Engineer: The target is an NlpE C-terminal OB domain-containing protein from Pontibacter, possibly one domain of it: MKTAFRVLLALFTPMVFSACSSSGNTLTEETNATLVWSGEYMADGCGFHLVVNDTLYKPENENTLDEAFKTEEPTAVKVKFERLQQKIDRRCGLSTESRAMEGIRIISIKKR

The starting design is a 78-residue minibinder: SVEEEIRAAGRKINKAFRVLRRIARKSGGRKRRATREQLSEFVAQLGKIHGADISPEEKLRLMEQVYELTLAYIAQVQ

Here is the predicted structure of the unmutated complex.
């Protein structure tokens, strides 16, 4: 009875460890990209967007981007971000024209 | 239309803001900080204009004032 109990406990221990190893967000990536500033929304601008391999992404948290990124030319960046798997439609100025892009959350970003 | 004029005023303002950002980038220390603070104030003024319960014509007039103030500040710091 005690020997069978100890053997069963040993068999359970590996299962507990594998339950604790959950992680890995396949929607998170770190890559080279281009950050584009298109002006203040309230001044007929379109804010920020990110270009990765010809795909346009809209940062849901674009308001956290440093003022230094608001440049005339696109900025080459290294970015870590999470894909939100939903579209974000932030329109330029007073425009009613849809501008939906796949939403992301920028985790970290730096100029290259 | 007044809406088109508002958009055109907005584009002028964004162009002027790009000039101020360029000045700040080329400046160091205290001048960079002061220029960015003044630009932030102009952006806040735009926010107040768009949030106000005012006619489109009054909105346009106030936006033109923000534009002229921005140009005057550029001339002062350039």
């Amino acid at each position: 009875m005690k020997t069978a109990f100890r053997v069963l406990l040993a068999l359970f221990t590996p299962m507990v460890f594998s339950a604790c190893s959950s992680s890995g967000n396949t929607l998170t990536e770190e890559t080279n990209a281009t950050l584009v500033w298109s002006g203040e929304y309230m001044a007929d601008g379109c804010g920020f967007h990110l270009v990765v391999n010809d795909t346009l992404y809209k940062p849901e948290n674009e308001n956290t981007l440093d003022e230094a990124f608001k440049t005339e030319e696109p900025t080459a960046v290294k970015v870590k971000f999470e894909r939100l798997q939903q579209k974000i439609d932030r329109r330029c100025g007073l425009s009613t024209e849809s501008r939906a892009m796949e939403g992301i959350r920028i985790i970290s970003i730096k100029k290259r | 239309s007044v809406e088109e004029e508002i958009r055109a005023a907005g584009r002028k303002i964004n162009k002027a803001f790009r000039v101020l950002r360029r000045i700040a980038r080329k400046s160091g220390g205290r001048k960079r900080r002061a220029t960015r603070e003044q630009l932030s104030e102009f952006v806040a003024q735009l926010g107040k204009i768009h949030g106000a319960d005012i006619s489109p014509e009054e909105k346009l007039r106030l936006m033109e004032q923000v534009y002229e103030l921005t140009l005057a500040y550029i001339a002062q710091v350039q």

Where do they meet?

Analyst: Mostly on target loops, where M42 and A43 offer a nonpolar patch between acidic E40 and D44. Target E67 and E72 add more negative charge. The binder presents its first two helices, with several arginines facing those acids. The structures and binding effects here are plausible, but all are computed rather than measured.

Engineer: Is the binder swap R36->K bad news for binding?

Analyst: Yes, predicted binding weakens. R36, on helix 2, rests against target E67. Lysine keeps the charge but yields no reliable pose, so arginine's reach or flat guanidinium group may matter.

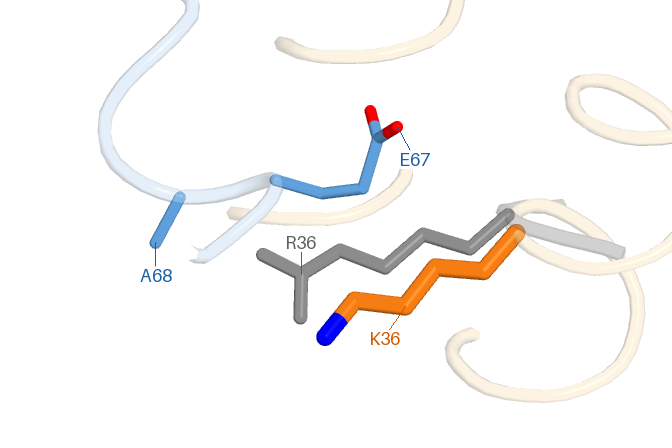
R36->K near target E67 and A68, with the old side chain gray, the new one orange and target residues blue. Only one of the repeated predictions is pictured each time, with dashes for its possible hydrogen bonds; the discussion ignores those that don't recur across predictions.

Engineer: Would the binder bind better or worse after G10->I + Q45->F?

Analyst: Far worse, by prediction. G10, on helix 1, grazes target A43 and D44, while Q45, on helix 2, has no lasting contact. The candidate cannot be placed with confidence. Isoleucine may crowd the loop, but neither swap is isolated.

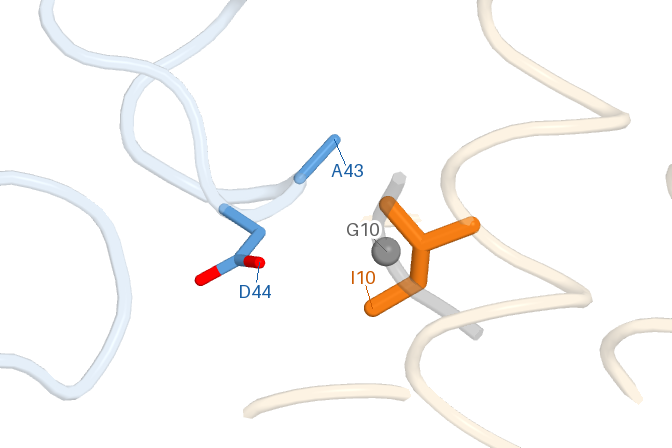
G10->I beside target A43 and D44.

Engineer: Is the V43->M candidate a stronger binder?

Analyst: No, it's predicted to be weaker. V43, on helix 2, sits against target E40. With methionine the pose is uncertain, perhaps because a long, flexible chain fits poorly there.

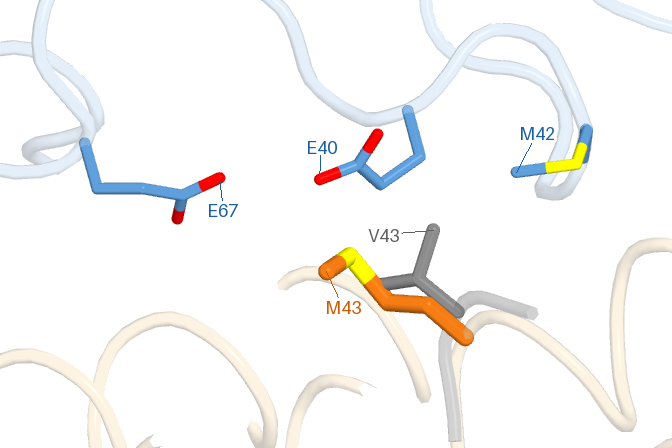
V43->M near target E40, M42 and E67.

Engineer: Does V43->F spell trouble for binding?

Analyst: Yes, the predicted loss is large. Valine's contact with target E40 gives way to no dependable pose, suggesting that a rigid ring is even harder to accommodate.

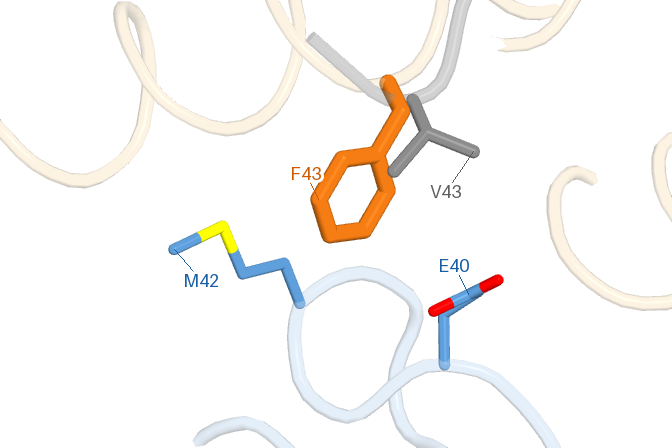
V43->F beside target E40 and M42.

Engineer: Better or worse with R21->K + V43->W?

Analyst: Far worse, as modelled. R21, on helix 1, forms salt bridges with target E40 and E67, despite lying against the target's positive K70. No convincing pose emerges after the swaps. Lysine may fail to span both acids, and tryptophan may be too bulky.

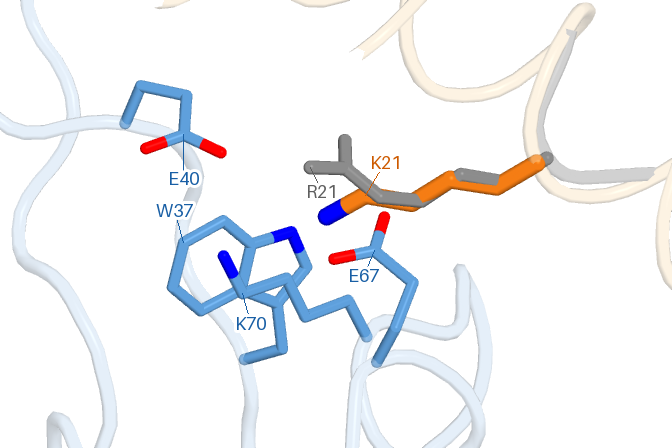
R21->K laid onto the earlier design's pose, near target W37, E40, E67 and K70.

Engineer: Does R18->A make a stronger binder?

Analyst: Yes, much stronger in the prediction, and it becomes the running best. R18, on helix 1, makes a salt bridge with target E72. Alanine gives that up but still touches E72, and binder N14 gains packing against target E40. A small side chain probably lets the helix settle better, outweighing the ion pair.

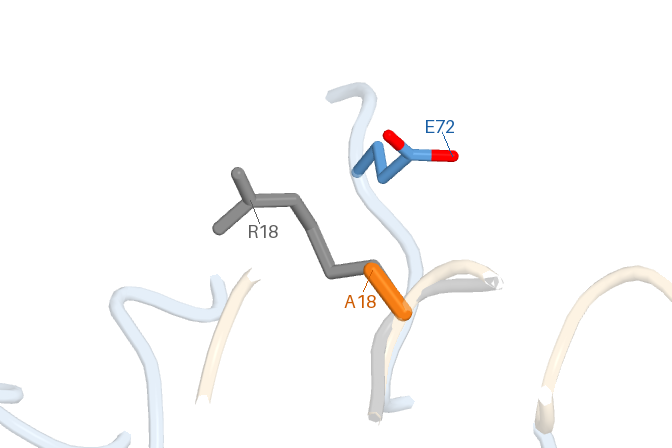
R18->A beside target E72.

Engineer: With A18 carried forward, is R21->E + G47->L bad news?

Analyst: Yes, predicted binding falls sharply, and the pose changes. Position 21 loses both salt bridges, and its glutamate lies against target E67 and near D66, where repulsion is likely. G47, on helix 2, skims target M42, whereas leucine meets target Y41 and N63. Either swap could drive the shift.

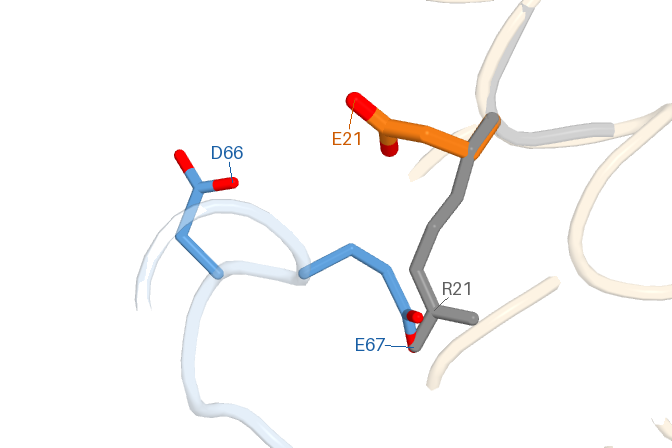
R21->E near target D66 and E67, with the old binder laid onto the new pose.

Engineer: Would binding be better or worse after S40->K?

Analyst: Neither, it's expected to be similar. At this helix 2 position, neither serine nor lysine steadily touches the target, so the added charge seems to lack a partner. The swap isn't kept.

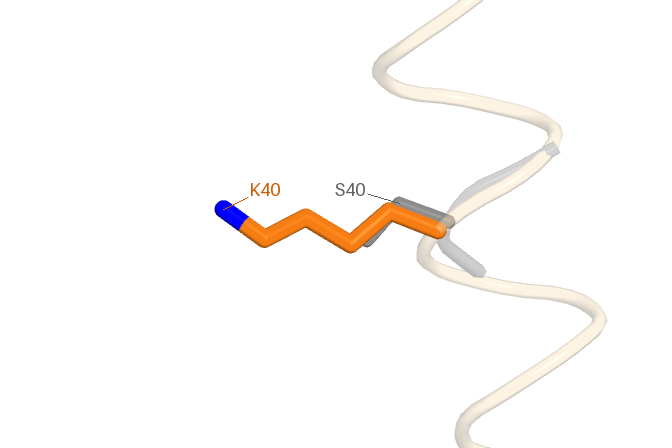
S40->K, with no target residue close enough to draw.

Engineer: Is R11->Y + H50->I a stronger binder?

Analyst: No, it's computed to be far weaker. R11, on helix 1, forms a salt bridge with target D44, and H50, on helix 2, leans on target M42. The candidate has no trustworthy pose. Losing the charge is a plausible cause, though isoleucine may contribute.

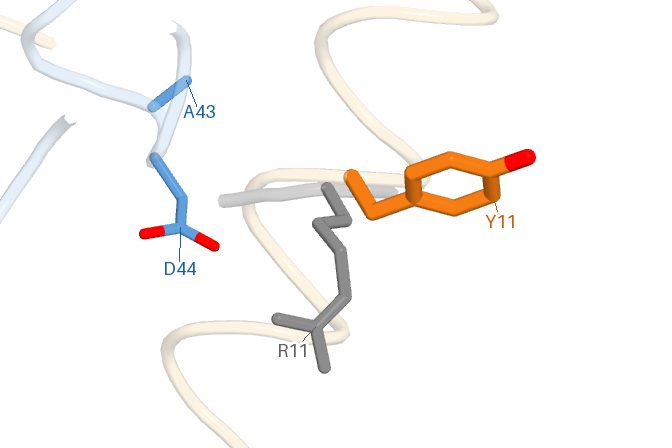
R11->Y beside target A43 and D44.

Engineer: Does R7->E + R22->V hurt binding?

Analyst: Yes, badly, according to the prediction. Position 7 still touches target D44, but now sets acid against acid. Position 22 loses its salt bridge to target E72, and valine finds no stable contact. Both helix 1 swaps probably erode the charge match.

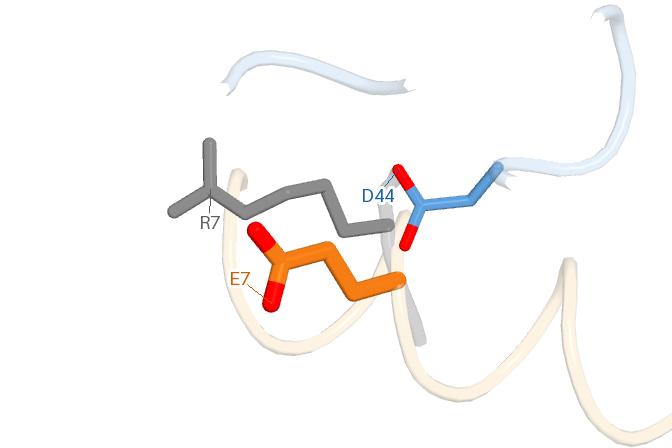
R7->E beside target D44.

Engineer: Is binding better or worse with G47->S?

Analyst: Neither, the prediction is about level. Serine rests on target M42, which glycine only brushes, but the added contact brings no clear benefit. The running best keeps glycine.

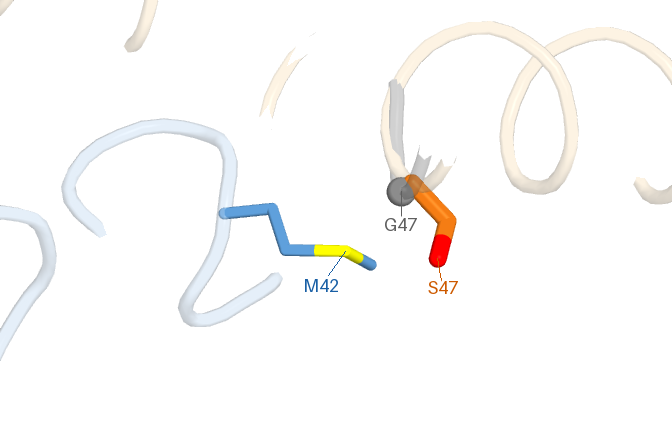
G47->S beside target M42.

Engineer: Does R11->D + H50->R bind more strongly?

Analyst: No, far more weakly, as modelled. Position 11 loses its hold on target D44, and binder N14 loses packing against target E40 and A43. R50 keeps target M42 and reaches L94. The acidic loop may repel aspartate, though the swaps' effects can't be separated.

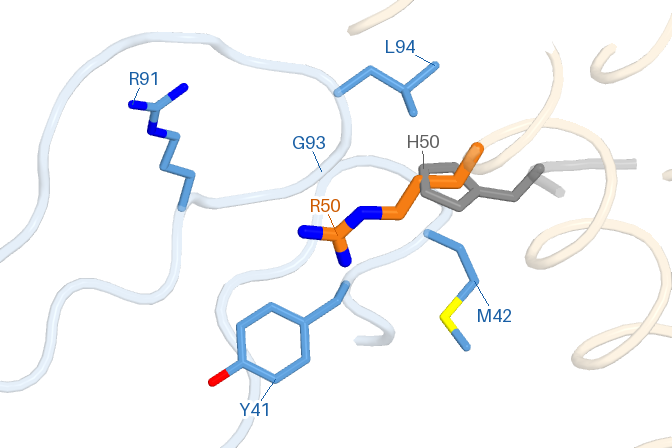
H50->R among target Y41, M42, R91, G93 and L94.

Engineer: Is A18->I bad news for the binder?

Analyst: Yes, a large drop in binding is expected. Isoleucine touches target T71 instead of E72, while binder R11 and N14 lose packing on target D44 and A43, respectively. As with arginine, bulk here seems to keep helix 1 from seating well.

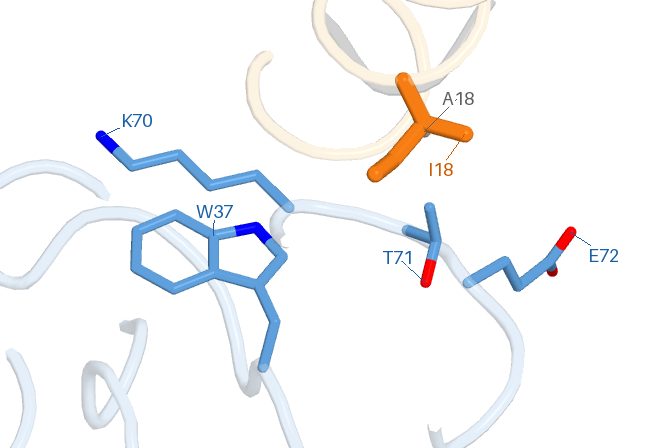
A18->I near target W37, K70, T71 and E72.

Engineer: Would N14->H + R21->N bind better or worse?

Analyst: Far worse, the prediction says. N14 nestles against target G39, E40 and A43, hydrogen bonding to the backbone of the latter two, while R21 bridges target E40 and E67. The new pose is unresolved. Histidine may not reproduce the amide's geometry, and a neutral asparagine at 21 cannot make salt bridges.

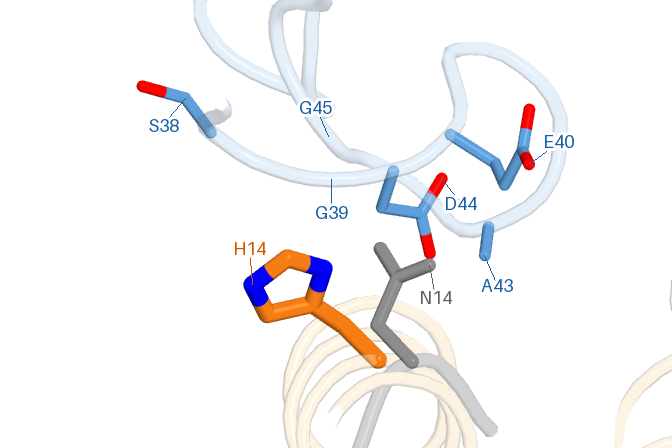
N14->H among target S38, G39, E40, A43, D44 and G45.

Engineer: Is the V43->I candidate stronger?

Analyst: No, it's predicted to bind about as well, and valine stays. Both side chains contact target E40. Both also branch close to the backbone, a compact shape that may explain why isoleucine is tolerated where methionine and phenylalanine aren't.

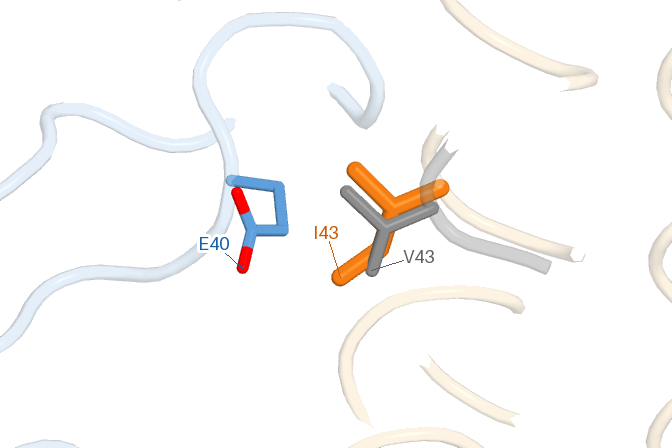
V43->I beside target E40.

Engineer: Is L39->I + M63->V bad for binding?

Analyst: No, predicted binding improves, making this the running best. L39, on helix 2, grazes target E67, and M63, on helix 3, grazes target M42. Neither replacement holds a target contact. Elsewhere, binder R7 gains a salt bridge to target D44, binder R11 a backbone-to-backbone hydrogen bond with target A43, and binder V43 a contact with target M42, while binder I6 leaves target L94. The helices may repack, but neither swap alone can take the credit.

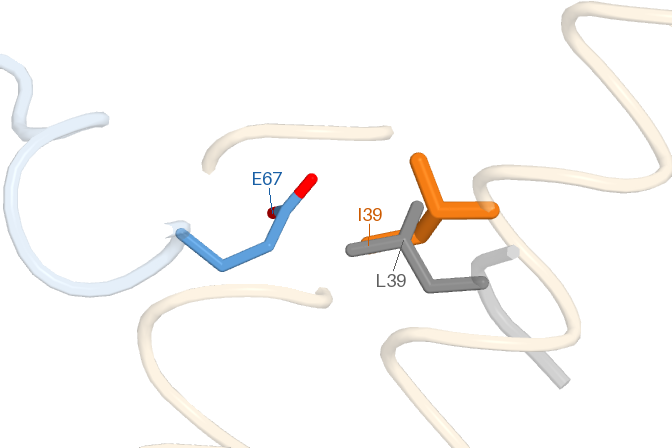
L39->I near target E67.

Engineer: On that background, is T35->I + I74->V better or worse?

Analyst: Neither, computed binding is similar. These positions, on helices 2 and 3, have no persistent target contact before or after. The running best stands.

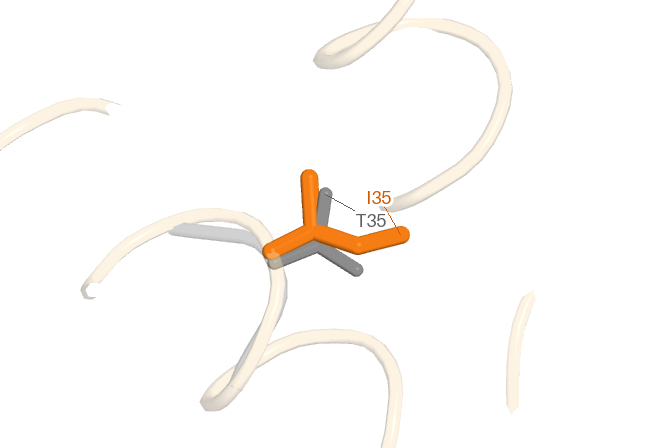
T35->I, with no target residue near enough to show.

Engineer: Does G10->L + L46->G give a stronger binder?

Analyst: No, a weaker one is predicted. L10 reaches target A43 and L94, but glycine at 46, on helix 2, gives up leucine's packing against target M42 and A43, merely brushing M42. Binder R11 loses its backbone hydrogen bond, and binder R7 and N14 lose packing on target D44 and E40, respectively. Bulk added on one helix apparently doesn't replace bulk removed from the other.

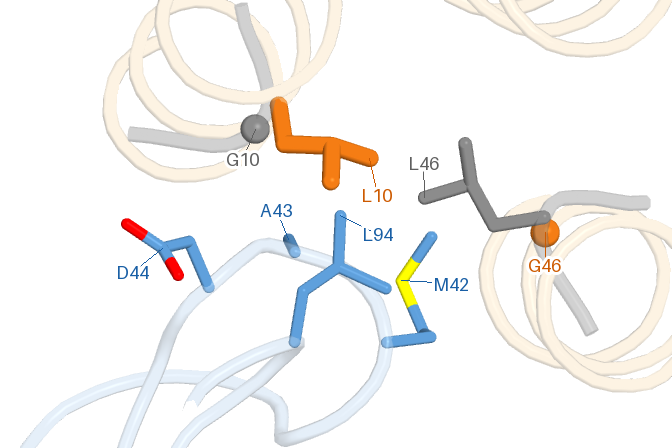
G10->L + L46->G near target M42, A43, D44 and L94.

Engineer: Which design is best overall?

Analyst: The one carrying R18->A + L39->I + M63->V, with a confidently modelled interface and far better predicted binding than the start: SVEEEIRAAGRKINKAFAVLRRIARKSGGRKRRATREQISEFVAQLGKIHGADISPEEKLRLVEQVYELTLAYIAQVQ

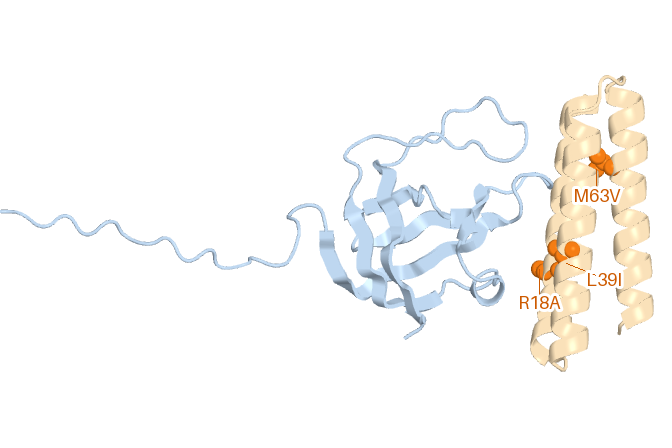
The final complex, with the target pale blue, the binder pale orange and side chains that differ from the start as orange spheres.

Engineer: What does this target want from a binder?

Analyst: The predictions favor arginines facing its acids: binder R7 and R11 at target D44, binder R21 at target E40 and E67, binder R22 at target E72, and binder R36 against target E67. They also favor keeping binder N14 and H50, which hydrogen bond to the target loop's backbone, and nonpolar L46 over target M42 and A43. Except for R36, that evidence comes from contacts and paired swaps.

Single swaps favor small alanine at binder position 18 and compact valine or isoleucine at 43. Binder I39 and V63 help as a pair, probably indirectly. The predictions argue against acids at 7, 11 and 21, bulk at 18 and possibly 10, and long or aromatic side chains at 43. Even a salt bridge may be worth giving up when a smaller residue lets the helix fit.